The target was a thiol reductase thioredoxin from Betaproteobacteria, one of a family of small proteins that use a pair of cysteines to exchange disulfides. The site lay around that cysteine motif and took in the neighbouring loops and short stretches of helix.

Target sequence: MQLATGHELQNEDVQRHRGLLMLEFGTSWCGYCQAALPNIQTALENFPQVTHIKIEDGKGKRLGRLFSVKLWPTLILLKNGVEIDRLIRPANAEMIKMALSALCQAQQ

Starting design, a 64-residue minibinder: NALKRELFKFFRNAAEASDDLEDFIFRAESQMAYLSAQNPGLSAKEFERVFKRALEEFIKEELQ

Predicted structure:
Amino acid sequence: MQLATGHELQNEDVQRHRGLLMLEFGTSWCGYCQAALPNIQTALENFPQVTHIKIEDGKGKRLGRLFSVKLWPTLILLKNGVEIDRLIRPANAEMIKMALSALCQAQQ
Amino acid sequence: NALKRELFKFFRNAAEASDDLEDFIFRAESQMAYLSAQNPGLSAKEFERVFKRALEEFIKEELQ
């Protein structure tokens, strides 16, 4: 997870990102977010080339609004700043792995 | 009771994360199925009734 810098991610940073990115929108008190944690971690184990960033969402959080995030967790998969796919409350690690595999194979 | 207190704690978190009343209700209700699963002593229908009554009470008592 890329939260060690303490900097809040901006839309410009997302748009300029080169490579594979997964944005995880959610919040710590959200039960679905807590339940998804082990599935997300498991899925990412086989995709070290994908940058994973957890984004706090809610009141006053611009990035979630720009991506029209409604439910948590929402995983947004981007290649070179372009959204390729999104998963809303993915049911298991396999669904996430399939989406990550497709992201890696996407031509963008 | 204990369930009502837990729901109010959850509702406060949702309210703090919400832009307005409509947004709050959406966010609170979007977690109902998860919370129901965490309270298996009540059927889903029973939990929904308790949840919605507590939500209405929270709005009246805490949000006016």

All structures and outcomes here were computed, so they are predictions of binding and not measurements.

In the starting model, Phe10, Asn13 and Ala14 of the binder's first helix gathered around the target's Trp29. The binder's Ala17 made a main-chain hydrogen bond with the target's Lys59, and Asp19, in the following loop, formed a salt bridge with the target's Arg65. The second helix supplied the remaining contacts, through Phe26, Arg27, Ser30, Gln31 and Tyr34. Every swap was made in the binder, and each mutant was compared with the parent, the best design up to that point.

The first mutant had methionine in place of Phe26, and predicted affinity fell. The phenylalanine had rested against the target's Lys70 and Leu71, whereas the mutant could not be placed with confidence. Methionine is also hydrophobic, but a flexible chain is probably a poor substitute for a flat, rigid ring on that stretch of loop.

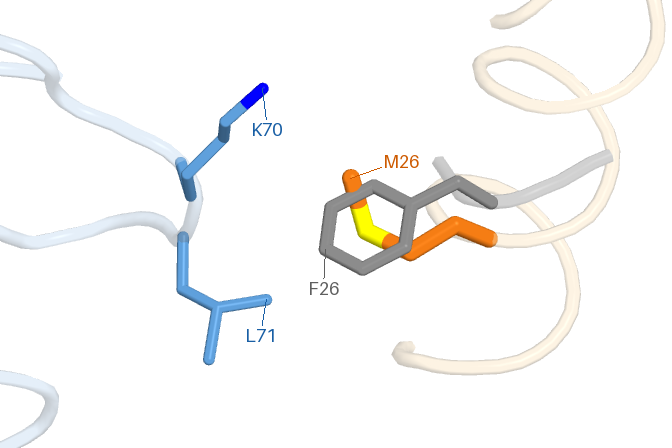
Methionine in place of Phe26 beside the target's Lys70 and Leu71, with the old side chain in gray, the new one in orange and target residues in blue. Here and below, any dashes link polar atoms that lie close in one sampled model; a bond that most other predictions lack is treated as absent in the text.

Leucine in place of Tyr34 was disfavored by the calculation. The tyrosine had lain over the target's Gly31 and Tyr32, with its backbone hydrogen-bonded to the latter. No reliable arrangement emerged for the mutant. Glycine leaves an exposed patch of main chain that a ring can cover well, and a shorter, branched leucine may have covered it less fully.

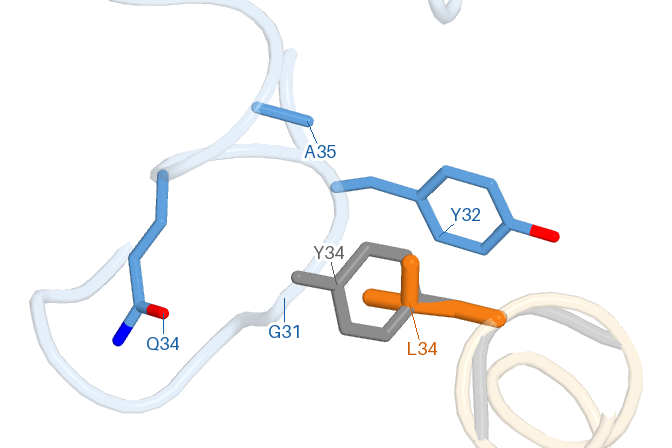
Leucine in place of Tyr34, overlaid on the parent's pose, with the target's Gly31, Tyr32, Gln34 and Ala35.

With glycine in place of Ser30, the modelled interaction got weaker. The serine had hydrogen-bonded to the target's Arg89 through its backbone, which glycine could in principle also do, yet the mutant's position was uncertain. Glycine tends to destabilize helices, so the cost may have come from loosening the second helix.

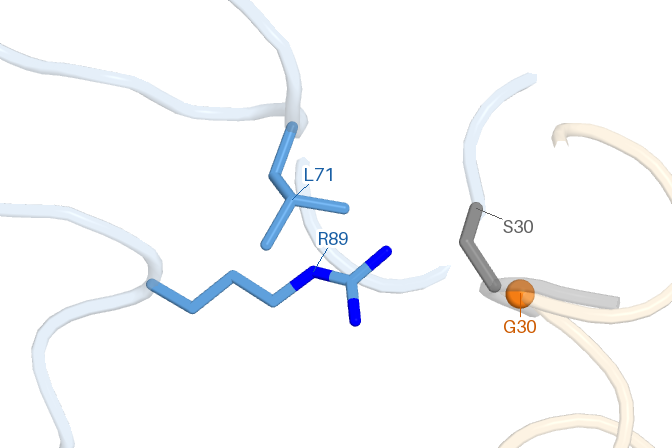
Glycine in place of Ser30, near the target's Leu71 and Arg89.

Tryptophan in place of Ser18 came out behind in the prediction. This loop serine had only grazed the target's Lys59, and the mutant had no well-defined binding mode. A large indole may have been hard to accommodate between two binder residues that made polar contacts, Ala17 and Asp19.

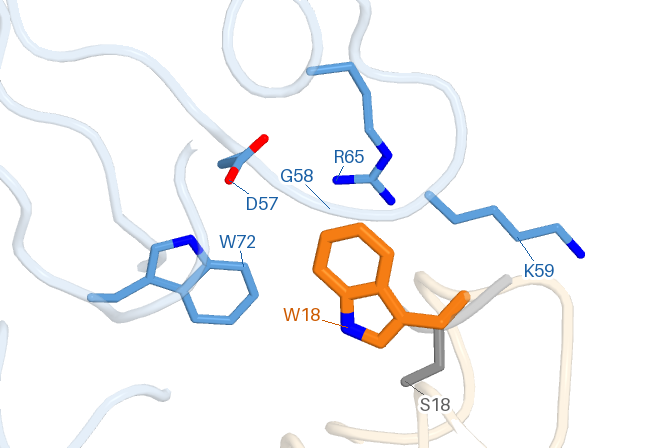
Tryptophan in place of Ser18, overlaid on the parent's pose, with target residues including Gly58, Lys59 and Arg65.

Predicted affinity was lower with phenylalanine in place of Ala14. The alanine's methyl group had sat against the target's Trp29, and the model did not settle on a complex for the mutant. My reading is that the small side chain let the helix approach the indole closely, leaving little room for another ring.

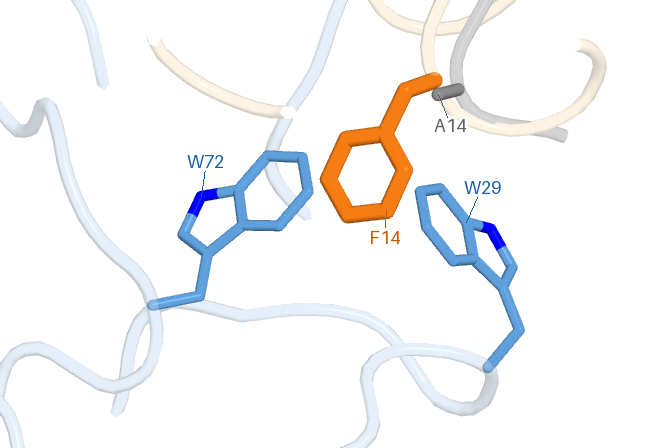
Phenylalanine in place of Ala14, with the target's Trp29 and Trp72.

The next mutant combined glutamate in place of Asp23 with tyrosine in place of Arg27, and predicted affinity rose. The aspartate had made no consistent contact, but glutamate, one methylene longer, reached the target's Arg65 and gave it a second salt bridge. Tyrosine lay against the target's Trp72 as the arginine had, now ring against ring, and the binder's Gln31 gained a contact with the target's Cys30. Either swap could have helped, and their contributions could not be separated. Both were carried forward in the new parent.

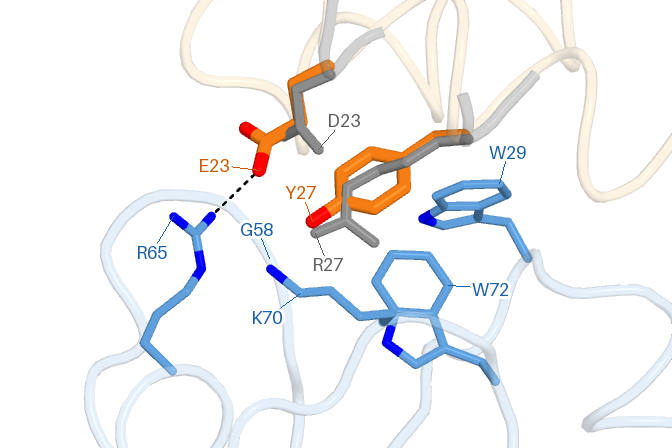
Glutamate in place of Asp23 and tyrosine in place of Arg27, with target residues including Arg65, Lys70 and Trp72.

Leucine in place of Glu16, together with valine in place of Ser18, made the modelled interaction much weaker. Both original residues had only brushed the target's Lys59, so their contacts did not explain so large a loss, and the mutant's placement was unreliable. Two hydrophobic groups may have suited this polar edge badly, or valine may have disturbed the turn between the helices.

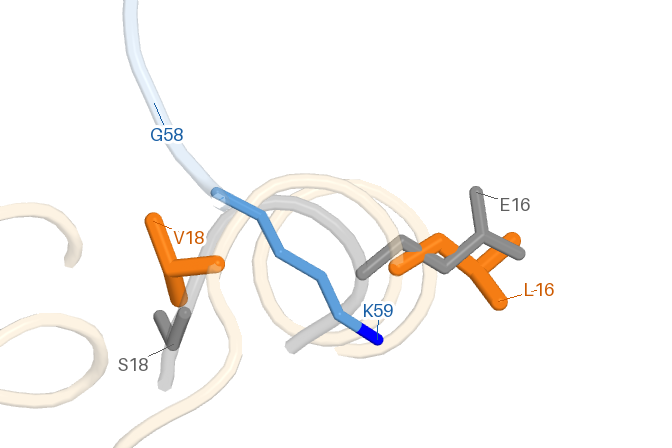
Leucine in place of Glu16 and valine in place of Ser18, near the target's Gly58 and Lys59.

Phenylalanine in place of Tyr34 was favored by the calculation. The ring kept its contacts with the target's Gly31 and Tyr32, the backbone hydrogen bond survived, and a contact with the target's Ala35 appeared. Taken with the leucine result, this suggested that the aromatic ring was what counted, and that it fitted the nonpolar patch better without a hydroxyl. This mutant became the parent.

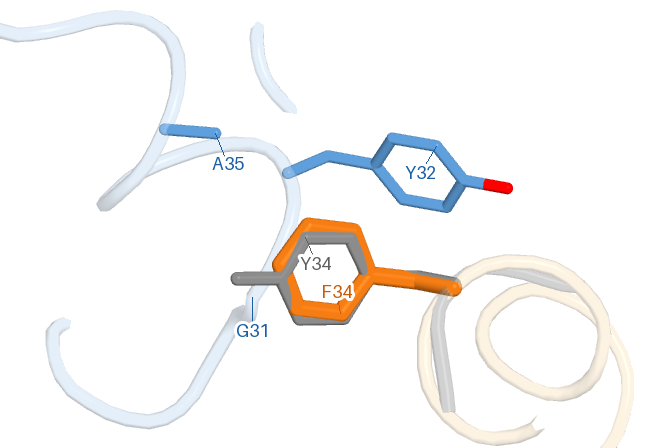
Phenylalanine in place of Tyr34, with the target's Gly31, Tyr32 and Ala35.

With methionine in place of both Asn13 and Ala14, predicted affinity fell sharply. The two short side chains had flanked the target's Trp29, and the double mutant could not be docked convincingly. Crowding of the indole seemed likely, as with phenylalanine at position 14, although neither methionine could be blamed individually.

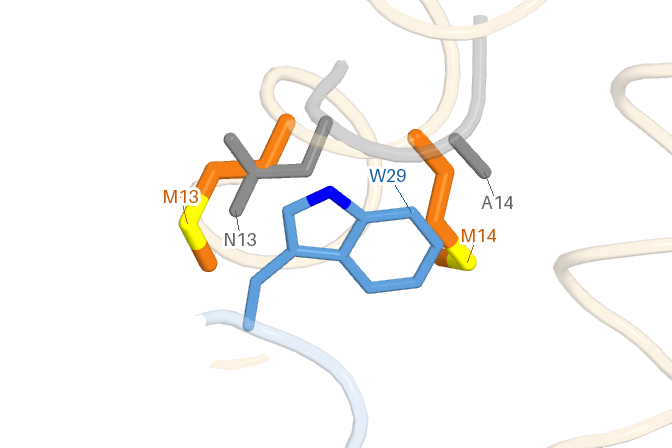
Methionine in place of both Asn13 and Ala14, beside the target's Trp29.

Asparagine in place of Ser30 left predicted affinity about where it was. It kept the backbone hydrogen bond to the target's Arg89, added another to the same residue, and touched the target's Leu71. Those gains may have been offset by the cost of stripping water from an amide, or by asparagine's modest liking for helices. The parent kept its serine.

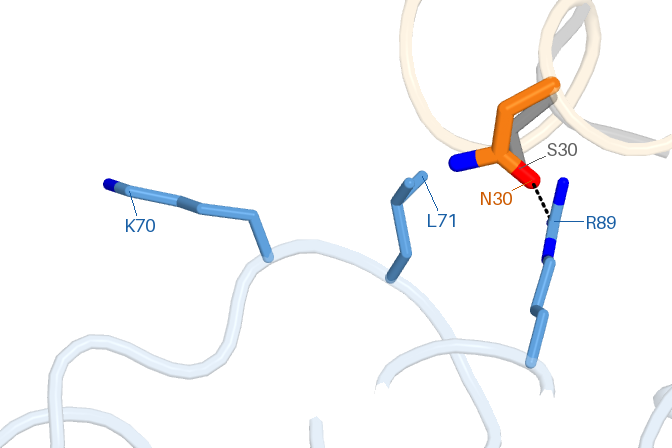
Asparagine in place of Ser30, with the target's Lys70, Leu71 and Arg89.

Arginine in place of Ser30 came out far behind in the prediction. Where serine had bonded to the target's Arg89, the model now offered no trustworthy geometry. A long, positively charged side chain beside another arginine would be expected to bring both repulsion and crowding.

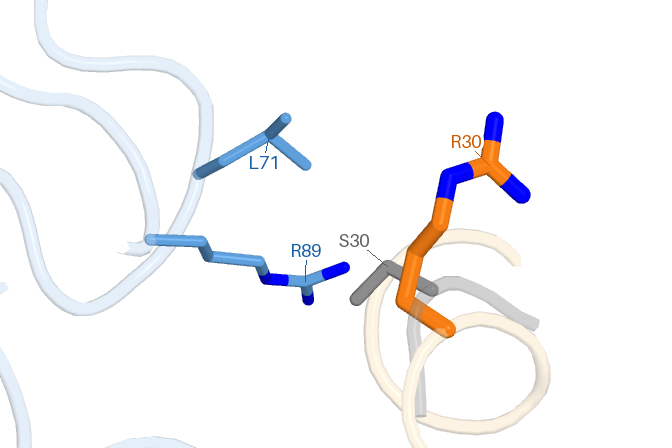
Arginine in place of Ser30, near the target's Leu71 and Arg89.

Tyrosine in place of Ser30 was strongly disfavored by the calculation. The ring touched the target's Tyr32, Leu71, Trp72 and Arg89, and it hydrogen-bonded to the backbone of Trp72. However, the backbone bond to Arg89 was gone, and the binder's Phe34 lost its contact with the target's Ala35. The bulky ring had apparently made its own contacts at the expense of how the helix sat. Across these mutants, position 30 seemed to suit a small polar side chain.

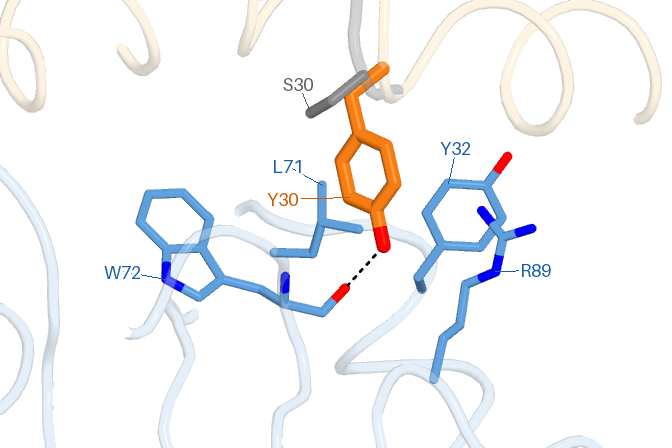
Tyrosine in place of Ser30, with the target's Tyr32, Leu71, Trp72 and Arg89.

Predicted affinity was much lower with tryptophan in place of Asn13. The asparagine had leaned on the target's Trp29, and the mutant's orientation on the target was left unresolved. Stacking two indoles might sound attractive, but as in the other mutants around Trp29, the added bulk probably did not fit.

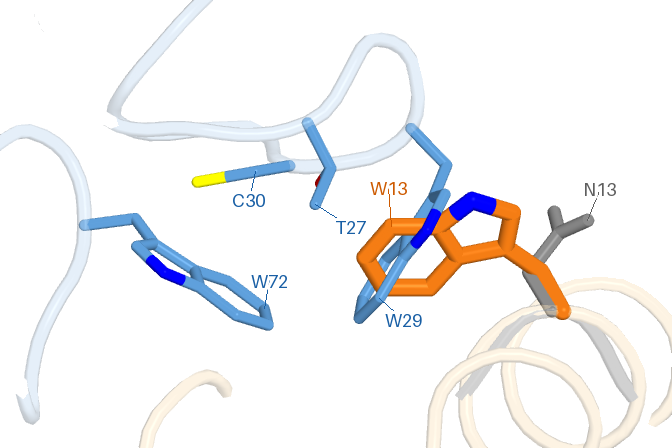
Tryptophan in place of Asn13, overlaid on the parent's pose, with the target's Thr27, Trp29, Cys30 and Trp72.

With histidine in place of Gln31, the modelled interaction got stronger. Glutamine had touched the target's Cys30 and Tyr32 and hydrogen-bonded to the backbone of the target's Gly31. Histidine kept the packing and gave up the hydrogen bond, so the contacts alone did not account for the gain. A compact, flat imidazole may simply have fitted better against the cysteine motif. The swap was carried into the parent.

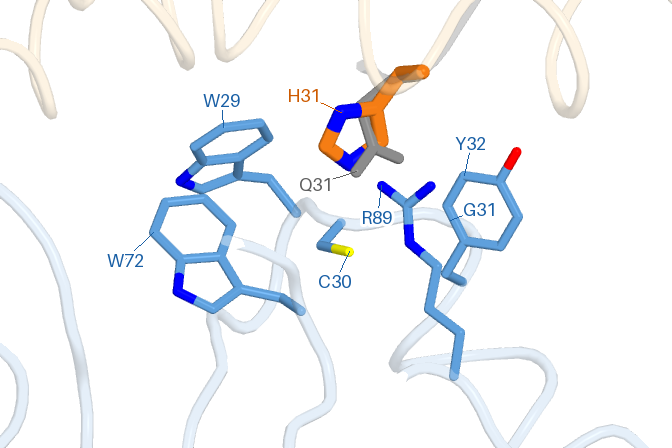
Histidine in place of Gln31, with target residues including Cys30, Gly31 and Tyr32.

Phenylalanine in place of Tyr27 sent predicted affinity down steeply. The tyrosine had lain against the target's Trp72, and without its hydroxyl the binder had no dependable placement. That hydroxyl had shown no hydrogen bond, so the cause remained unclear. Since arginine had also made this contact, the position may prefer a side chain with a polar tip. The same swap had been favored at position 34, a reminder of how much the surroundings matter.

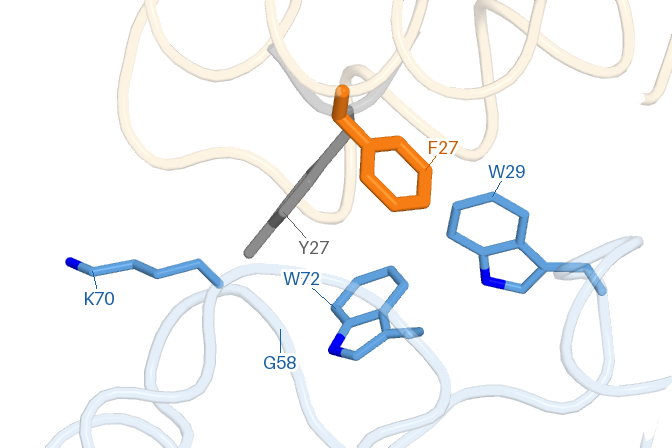
Phenylalanine in place of Tyr27, with the target's Trp29, Gly58, Lys70 and Trp72.

Glutamine in place of Glu16 made no appreciable difference to predicted affinity. Like the glutamate, it stayed at the fringe of the target's Lys59, which suggested that the negative charge there contributed little. The parent was retained.

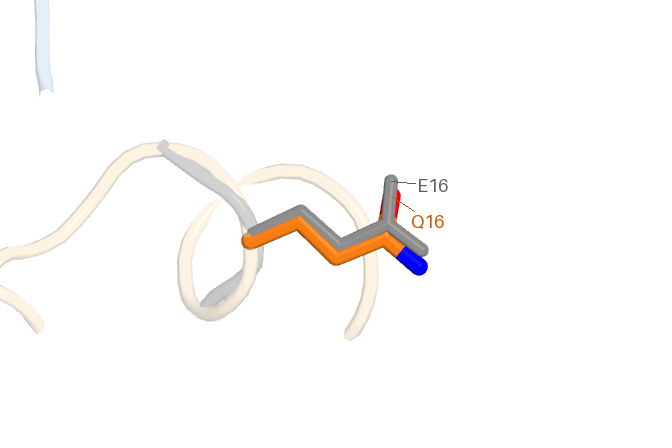
Close-up of glutamine in place of Glu16, with no target residue near enough to be drawn.

The best design was therefore the histidine mutant, which carried Glu23, Tyr27, His31 and Phe34. It came out far ahead of the starting design in the prediction, and its interface was modelled with confidence.

Final design: NALKRELFKFFRNAAEASDDLEEFIFYAESHMAFLSAQNPGLSAKEFERVFKRALEEFIKEELQ

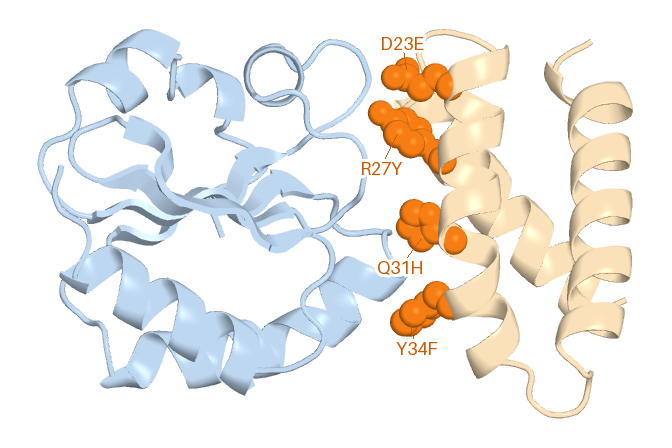
The final complex, with the target in pale blue, the binder in pale orange and the side chains that differ from the start as orange spheres.

For this target, the predictions favored a first helix that cradled the target's Trp29 with Phe10 and the short side chains of Asn13, Ala14 and Ala17. Next came polar anchors: the main chain of Ala17 bonded to the target's Lys59, and the acidic Asp19 and Glu23 both paired with the target's Arg65. Along the second helix they favored rings, with Phe26 on the target's Lys70 and Leu71, Tyr27 on its Trp72, His31 on its Cys30 and Tyr32, and Phe34 over its Gly31, Tyr32 and Ala35. Among those rings, position 30 did best with a small polar residue, serine or asparagine, whose backbone bonded to the target's Arg89.

The predictions went against extra bulk at binder positions 13 and 14, tryptophan at 18, and a hydrophobic pair at 16 and 18. They also disfavored glycine or a large side chain at 30, methionine or leucine in place of the rings at 26 and 34 respectively, and removal of the hydroxyl from Tyr27.